Client: The target is the Immunity protein 40 domain-containing protein from Microcystis: MLKEQQLFDLYSSYGFTQGEELYLPISHSLNFLQDCQQNELAIIGIEGFIYENGEIIPQLDLIADFSSISTSDWQNYQNICNSAAKNFLLSVNIKDKSMVFNFVILSRYEWENSIYSRFK

The starting binder is this nanobody, numbered sequentially: QVQLQESGGGLVQAGGSLRLSCAASGNIISIATAGWYRQAPGKEREFVAGIKPNGITAYADSVKGRFTISRDNAKNTVYLQMNSLKPEDTAVYYCAVEYIRSGGSAKLIEYWGQGTQVTVSS

Computed backbone of the complex, before any changes:
């Protein structure tokens, strides 16, 4: 079972890191999602950007937030969030080869201690 | 950076009512999941009530039917209406918000208020 930071470290070479945030192109983002599913990690948010000249430029039409999905247990929460994340990524119209994505994820432990686990 | 300012706590007799307010300094309540937690002396902090951006609410079993969480996006404020108060409701009440920051990086952001004392006398 890989923790969040271990997964981010594995993917750092497939995109780039700025600050403590990982940015991935679409193809590696789909692989990252699969690994999250296998490691008890839920993707609760995605934001798309254009990366130009060292600058990360947010794309306002590429913001997704799955954090407030209601569910009775972790497995359902993880499955619903990661399915929604997959659908979002598959729906993106890639207009620029410098388009990259950043992810907000929760572990099972973090979910259990968050407000999101309270909406059962 | 967001600050949360709680108000409305105090001393009340059992069976009475109080309304707690949690005002956010930033314009984030419309996008945040907000909640109230409480902590009595010698006990762990416990969830009381929560409200999602879409208006869906959740309540701890011990307060269901007596407490109502709501929000006013125009005032950037979350409320907790507490009715039929019991001595067991005595605690420090904390407001918390969680939301995903956008622009520059996506990150889960959590802020807590400093708490407001509620004391219910028999």
């Amino acid at each position: 079972m890989l923790k969040e930071q271990q997964l981010f470290d594995l993917y750092s070479s497939y995109g780039f890191t700025q600050g403590e945030e990982l940015y991935l192109p679409i193809s590696h983002s789909l692989n990252f999602l699969q690994d999250c599913q296998q490691n008890e990690l839920a993707i609760i948010g995605i934001e798309g950007f254009i990366y130009e000249n060292g600058e990360i430029i947010p794309q306002l039409d590429l913001i997704a937030d799955f954090s407030s999905i209601s569910t009775s247990d972790w497995q359902n929460y993880q499955n619903i969030c990661n399915s929604a994340a997959k659908n979002f990524l598959l729906s993106v119209n890639i207009k620029d080869k410098s388009m990259v994505f950043n992810f907000v994820i929760l572990s099972r432990y973090e979910w259990e201690n968050s407000i999101y686990s309270r909406f059962k | 950076q967001v600050q949360l300012q709680e108000s409305g706590g105090g001393l009340v007799q059992a069976g009475g009512s109080l309304r707690l307010s949690c005002a956010a300094s930033g314009n984030i309540i419309s996008i945040a999941t907000a909640g109230w937690y409480r902590q009595a002396p010698g006990k762990e902090r416990e969830f009381v009530a929560g409200i999602k951006p879409n208006g869906i609410t959740a309540y701890a079993d011990s307060v269901k039917g007596r407490f109502t969480i709501s929000r006013d996006n125009a005032k950037n404020t979350v409320y907790l209406q507490m009715n039929s108060l019991k001595p067991e409701d005595t605690a420090v009440y904390y407001c918390a918000v969680e939301y995903i920051r956008s622009g520059g990086s996506a990150k889960l952001i959590e802020y807590w208020g400093q708490g407001t004392q509620v004391t219910v006398s028999s």

Consultant: All structures and effects on binding here are computed predictions, not measurements.

Client: The binder's Ser105, in CDR3, rests against target Glu21. If Ser105Pro were the only difference, would predicted binding stay the same?

Consultant: No, it would increase greatly, so this becomes the working design. Proline still touches target Glu21. The backbone of binder Ala106 gains a hydrogen bond to target Glu47, while that of binder Gly104 loses one to target Tyr23. Proline probably stiffens the loop in a shape that suits the site.

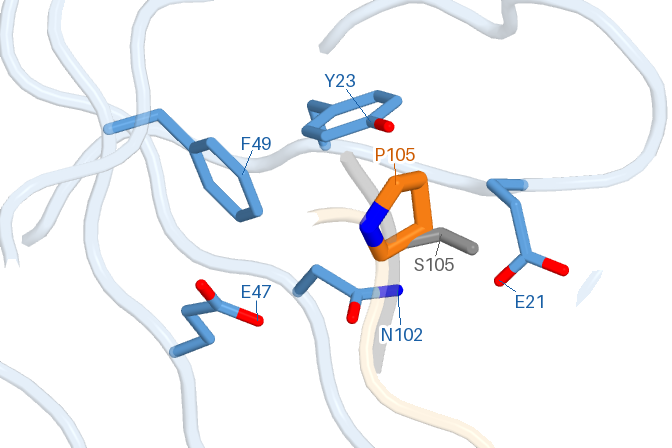
Ser105Pro, with the old side chain gray, the new one orange, and target residues including Glu21, Tyr23 and Glu47 blue. In every panel, a dashed line is a polar contact in that particular model; only those that persist from model to model count as bonds in the text.

Client: I only have budget for improvements. Binder Gly35, in CDR1, grazes target Ile115. Does Gly35Arg qualify?

Consultant: It doesn't; predicted binding falls sharply. No reliable pose emerges, but a plausible reason is that arginine needs far more room than this glycine's position offers.

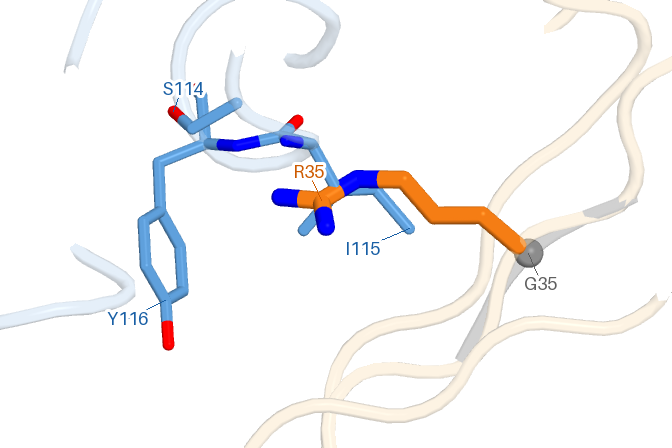
Gly35Arg laid onto the earlier pose, beside target Ser114, Ile115 and Tyr116.

Client: Binder Lys107, in CDR3, forms a salt bridge with target Glu21. Is predicted binding lower or higher after Lys107Arg?

Consultant: Much lower, and the candidate cannot be placed with confidence. Since the charge is preserved, the trouble may be the shape of arginine's broad, flat tip.

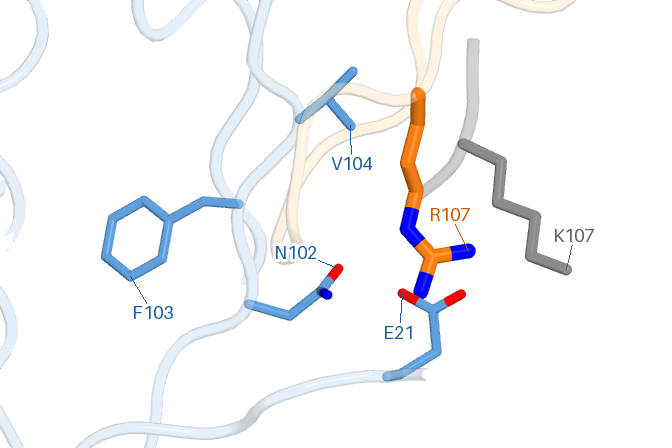
Lys107Arg overlaid on the earlier pose, with target Glu21, Asn102, Phe103 and Val104.

Client: Binder Pro105 sits against target Glu21. Does Pro105Phe compromise recognition?

Consultant: Yes, predicted recognition suffers badly, and no dependable pose remains. Phenylalanine gives up proline's backbone constraint and adds bulk, either of which could be responsible.

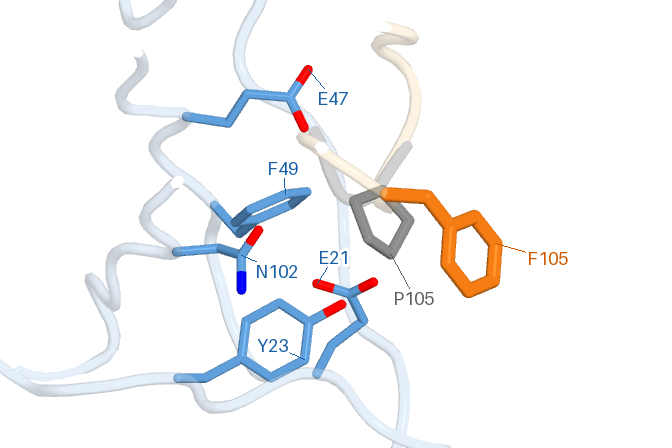
Pro105Phe with target Glu21, Tyr23, Glu47 and Phe49.

Client: Binder Ala106, in CDR3, hydrogen-bonds through its backbone to target Glu47 and Asn102. Could Ala106Pro boost binding?

Consultant: Yes, a boost is predicted, and the working design becomes Ser105Pro/Ala106Pro. Those hydrogen bonds give way to packing against target Glu47, Asn102 and Val104. Proline has no backbone NH to donate, but its ring contacts and rigidity seem to outweigh the loss.

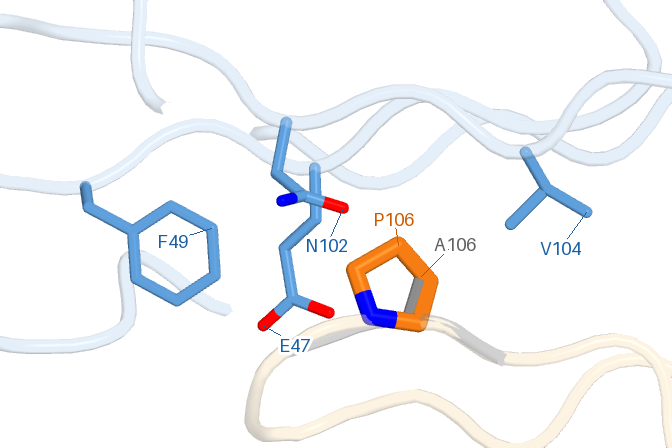
Ala106Pro with target Glu47, Phe49, Asn102 and Val104.

Client: Binder Lys52, in CDR2, hydrogen-bonds to target Ser70 and the backbone of Ser68 and Ile69, and lies against Ser68, Ser70 and Phe119. What's the verdict on Lys52His?

Consultant: Unfavorable: much weaker predicted binding, with no trustworthy pose. Histidine is shorter, stiffer and mostly neutral, so it probably cannot reproduce lysine's bonds to that target loop.

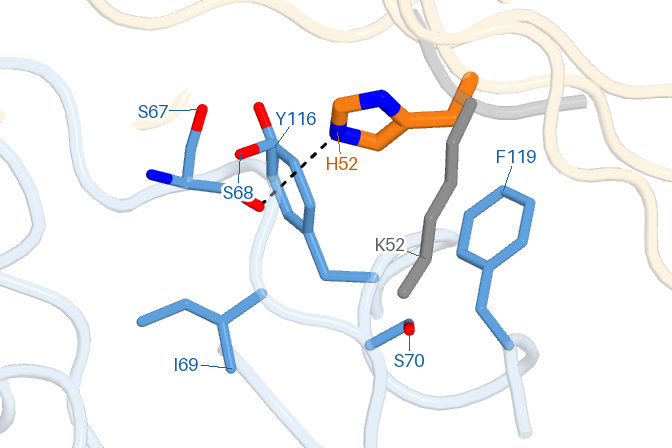
Lys52His with target Ser68, Ile69, Ser70 and Phe119.

Client: Binder Glu98, in CDR3, leans on target Ile115 and Tyr116. With Glu98Arg as the only change, would predicted binding hold steady?

Consultant: No, it would drop steeply. Arginine still touches target Tyr116 and hydrogen-bonds to the backbone of target Ser67, but no longer packs against Ile115. The longer, oppositely charged side chain apparently fits this helical patch poorly.

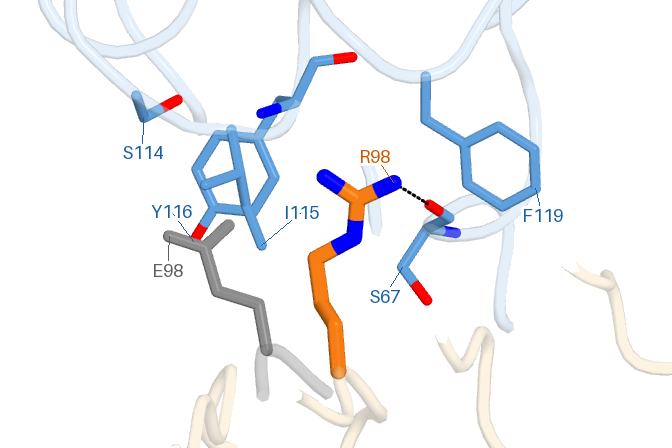
Glu98Arg with target Ser67, Ile115 and Tyr116.

Client: With both prolines in place, binder Gly35 still only brushes target Ile115. Does Gly35Arg earn a place in my budget on this background?

Consultant: It doesn't; predicted binding is again far lower, and the pose is uncertain. The repeat suggests a problem at position 35 itself, perhaps crowding or a buried charge.

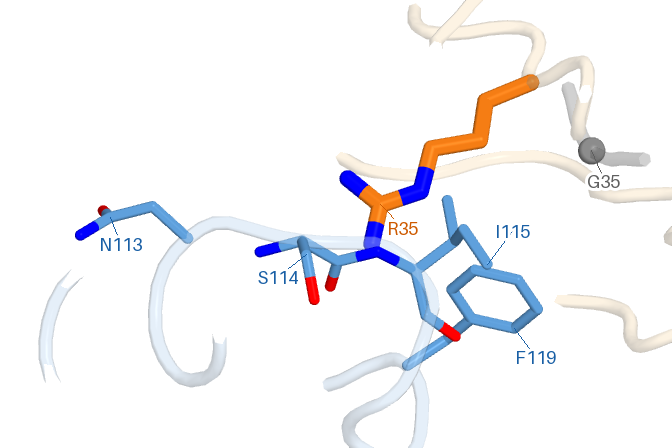
Gly35Arg with target Asn113, Ser114, Ile115 and Phe119.

Client: Binder Ser102, in CDR3, touches target Ile63. Does Ser102Lys send predicted binding lower or higher?

Consultant: Far lower. Lysine keeps the contact with target Ile63 and adds packing and a salt bridge with target Asp65, so the contacts don't explain the loss. One possibility is that pulling its charge out of water costs more than the bridge repays.

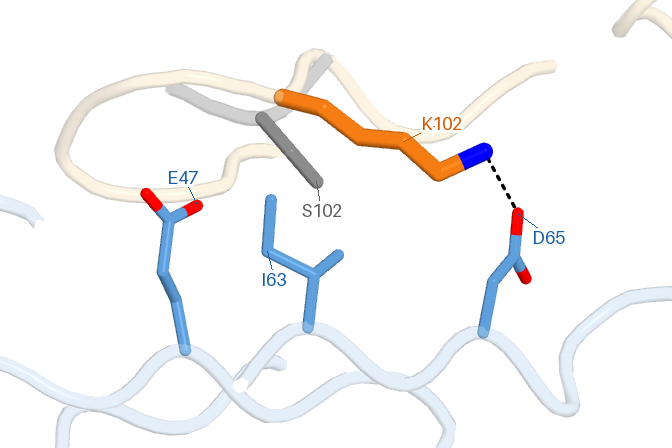
Ser102Lys with target Glu47, Ile63 and Asp65.

Client: Binder Pro106 nestles against target Glu47, Asn102 and Val104. Does Pro106Arg harm recognition?

Consultant: Yes, severely, according to the prediction, which finds no convincing pose. Despite the acidic target residue nearby, a long, flexible cation seems a poor substitute for a compact ring.

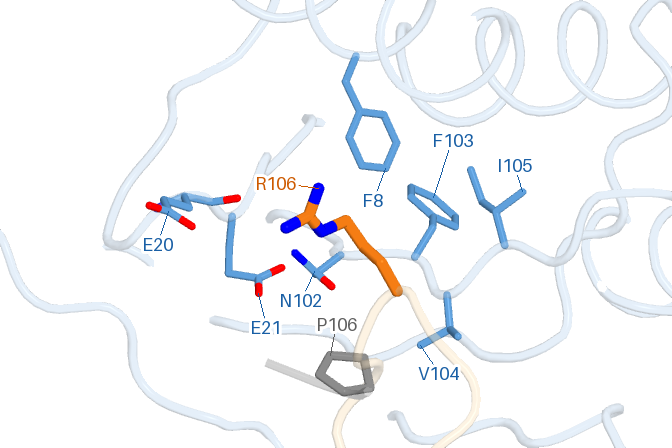
Pro106Arg laid onto the earlier pose, near target Glu21, Asn102 and Val104.

Client: Binder Gly103, in CDR3, makes a backbone hydrogen bond to target Glu47. Could Gly103Asn strengthen binding?

Consultant: No, binding is expected to stay level, so glycine stays. Asparagine keeps that bond, which needs no side chain, and its added contact with target Leu60 seems to contribute little.

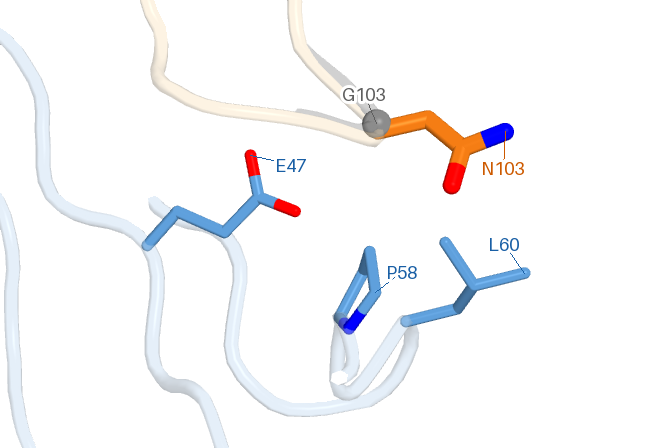
Gly103Asn with target Glu47, Pro58 and Leu60.

Client: Back at binder Ser102, against target Ile63, what's the verdict on Ser102Phe?

Consultant: Favorable: much stronger predicted binding, and the mutation joins the working design. The ring spans target Glu47, Ile63 and Asp65, while binder Ile100 trades its contact with target Asp65 for one with Val104. Given the lysine result, these strands appear to prefer a broad, uncharged surface despite their acidic residues.

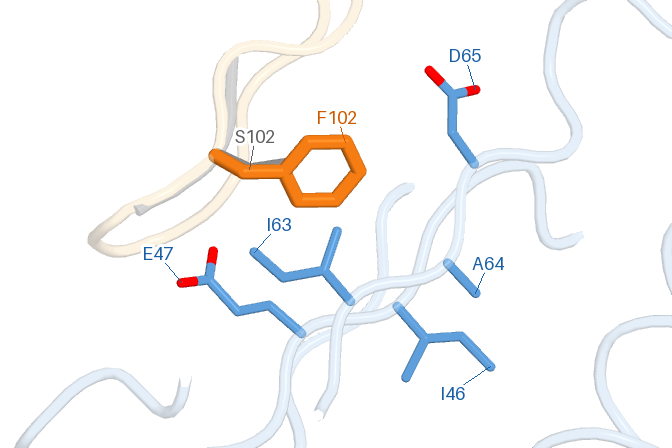
Ser102Phe with target Glu47, Ile63 and Asp65.

Client: Binder Tyr99, in CDR3, makes only glancing contact with target Tyr116. Would Tyr99Ser alone leave predicted binding unchanged?

Consultant: No, it would decrease greatly. Serine makes the same faint contact, so the interface offers no explanation. Tyrosine may instead support the shape of CDR3 from within the binder.

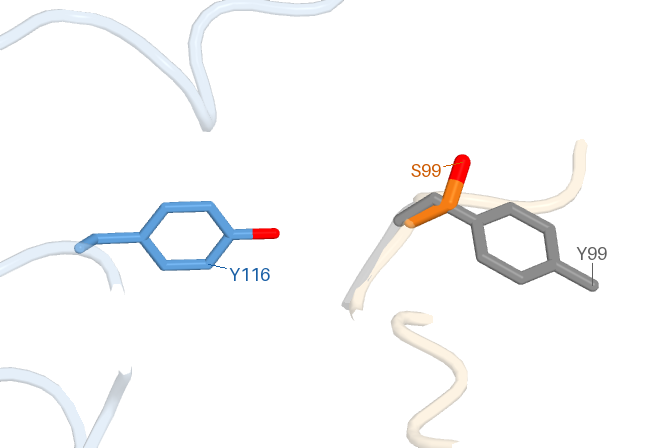
Tyr99Ser with target Tyr116.

Client: Binder Gly103 still has its backbone bond to target Glu47. Does Gly103His qualify as an improvement worth paying for?

Consultant: It doesn't; predicted binding is flat, and glycine remains. The bond to target Glu47 survives, though binder Lys52 loses its bond to the backbone of target Ile69. As with asparagine, the backbone seems to be what counts at 103.

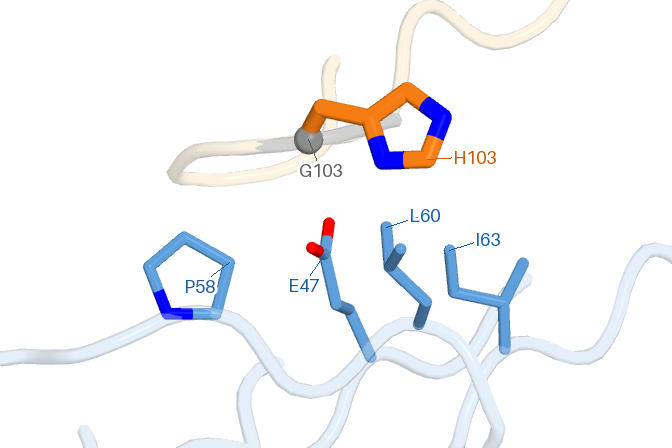
Gly103His with target Glu47, Pro58, Leu60 and Ile63.

Client: Binder Ile51, in CDR2, just skims target Phe119. Is predicted binding lower or higher after Ile51Val?

Consultant: Neither; it is essentially the same, so isoleucine is kept. Valine touches target Phe119 just as lightly, and probably serves as a similar branched, nonpolar residue.

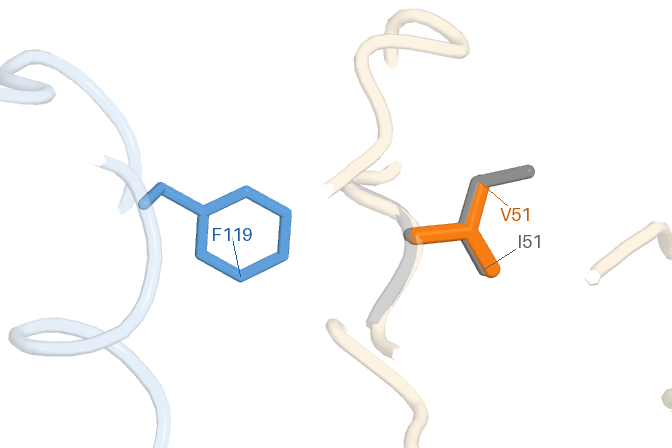
Ile51Val with target Phe119.

Client: Which design is best overall?

Consultant: Ser102Phe/Ser105Pro/Ala106Pro, which has a confidently modelled interface and is predicted to bind far better than the start: QVQLQESGGGLVQAGGSLRLSCAASGNIISIATAGWYRQAPGKEREFVAGIKPNGITAYADSVKGRFTISRDNAKNTVYLQMNSLKPEDTAVYYCAVEYIRFGGPPKLIEYWGQGTQVTVSS

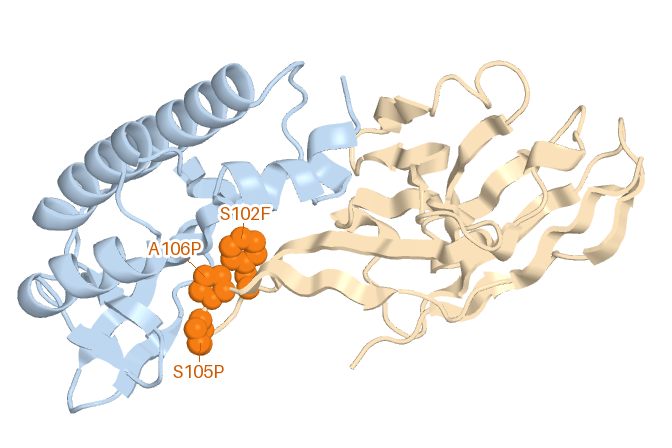
The final complex, with the target pale blue, the binder pale orange and the Ser102Phe/Ser105Pro/Ala106Pro side chains as orange spheres.

Client: What does this target want from a binder?

Consultant: The predictions favor a proline-stiffened CDR3 that lays nonpolar side chains across the target's strands. That means an aromatic ring at binder 102 over target Glu47, Ile63 and Asp65, proline at 105 against target Glu21, and proline at 106 against target Glu47, Phe49, Asn102 and Val104. Binder Ile100 and Leu108 cover target Ile44, while the backbones of binder Gly103 and Gly104 bond to target Glu47.

They also favor keeping binder Lys107 for its salt bridge to target Glu21, Lys52 for the target loop from Ser68 to Ser70, Glu98 against target Ile115 and Tyr116, and Tyr99 despite its scant contact. Binder Thr33, Phe47 and Ala58 meet the target between Ile115 and Phe119, though no candidate tests them.

The binder tolerates asparagine or histidine at 103 and valine at 51, without predicted gain. The predictions argue against arginine at 35, 98, 106 or 107, lysine at 102, histidine at 52, serine at 99 and phenylalanine at 105. Although the site carries several acidic residues, they favor close fit over added positive charge.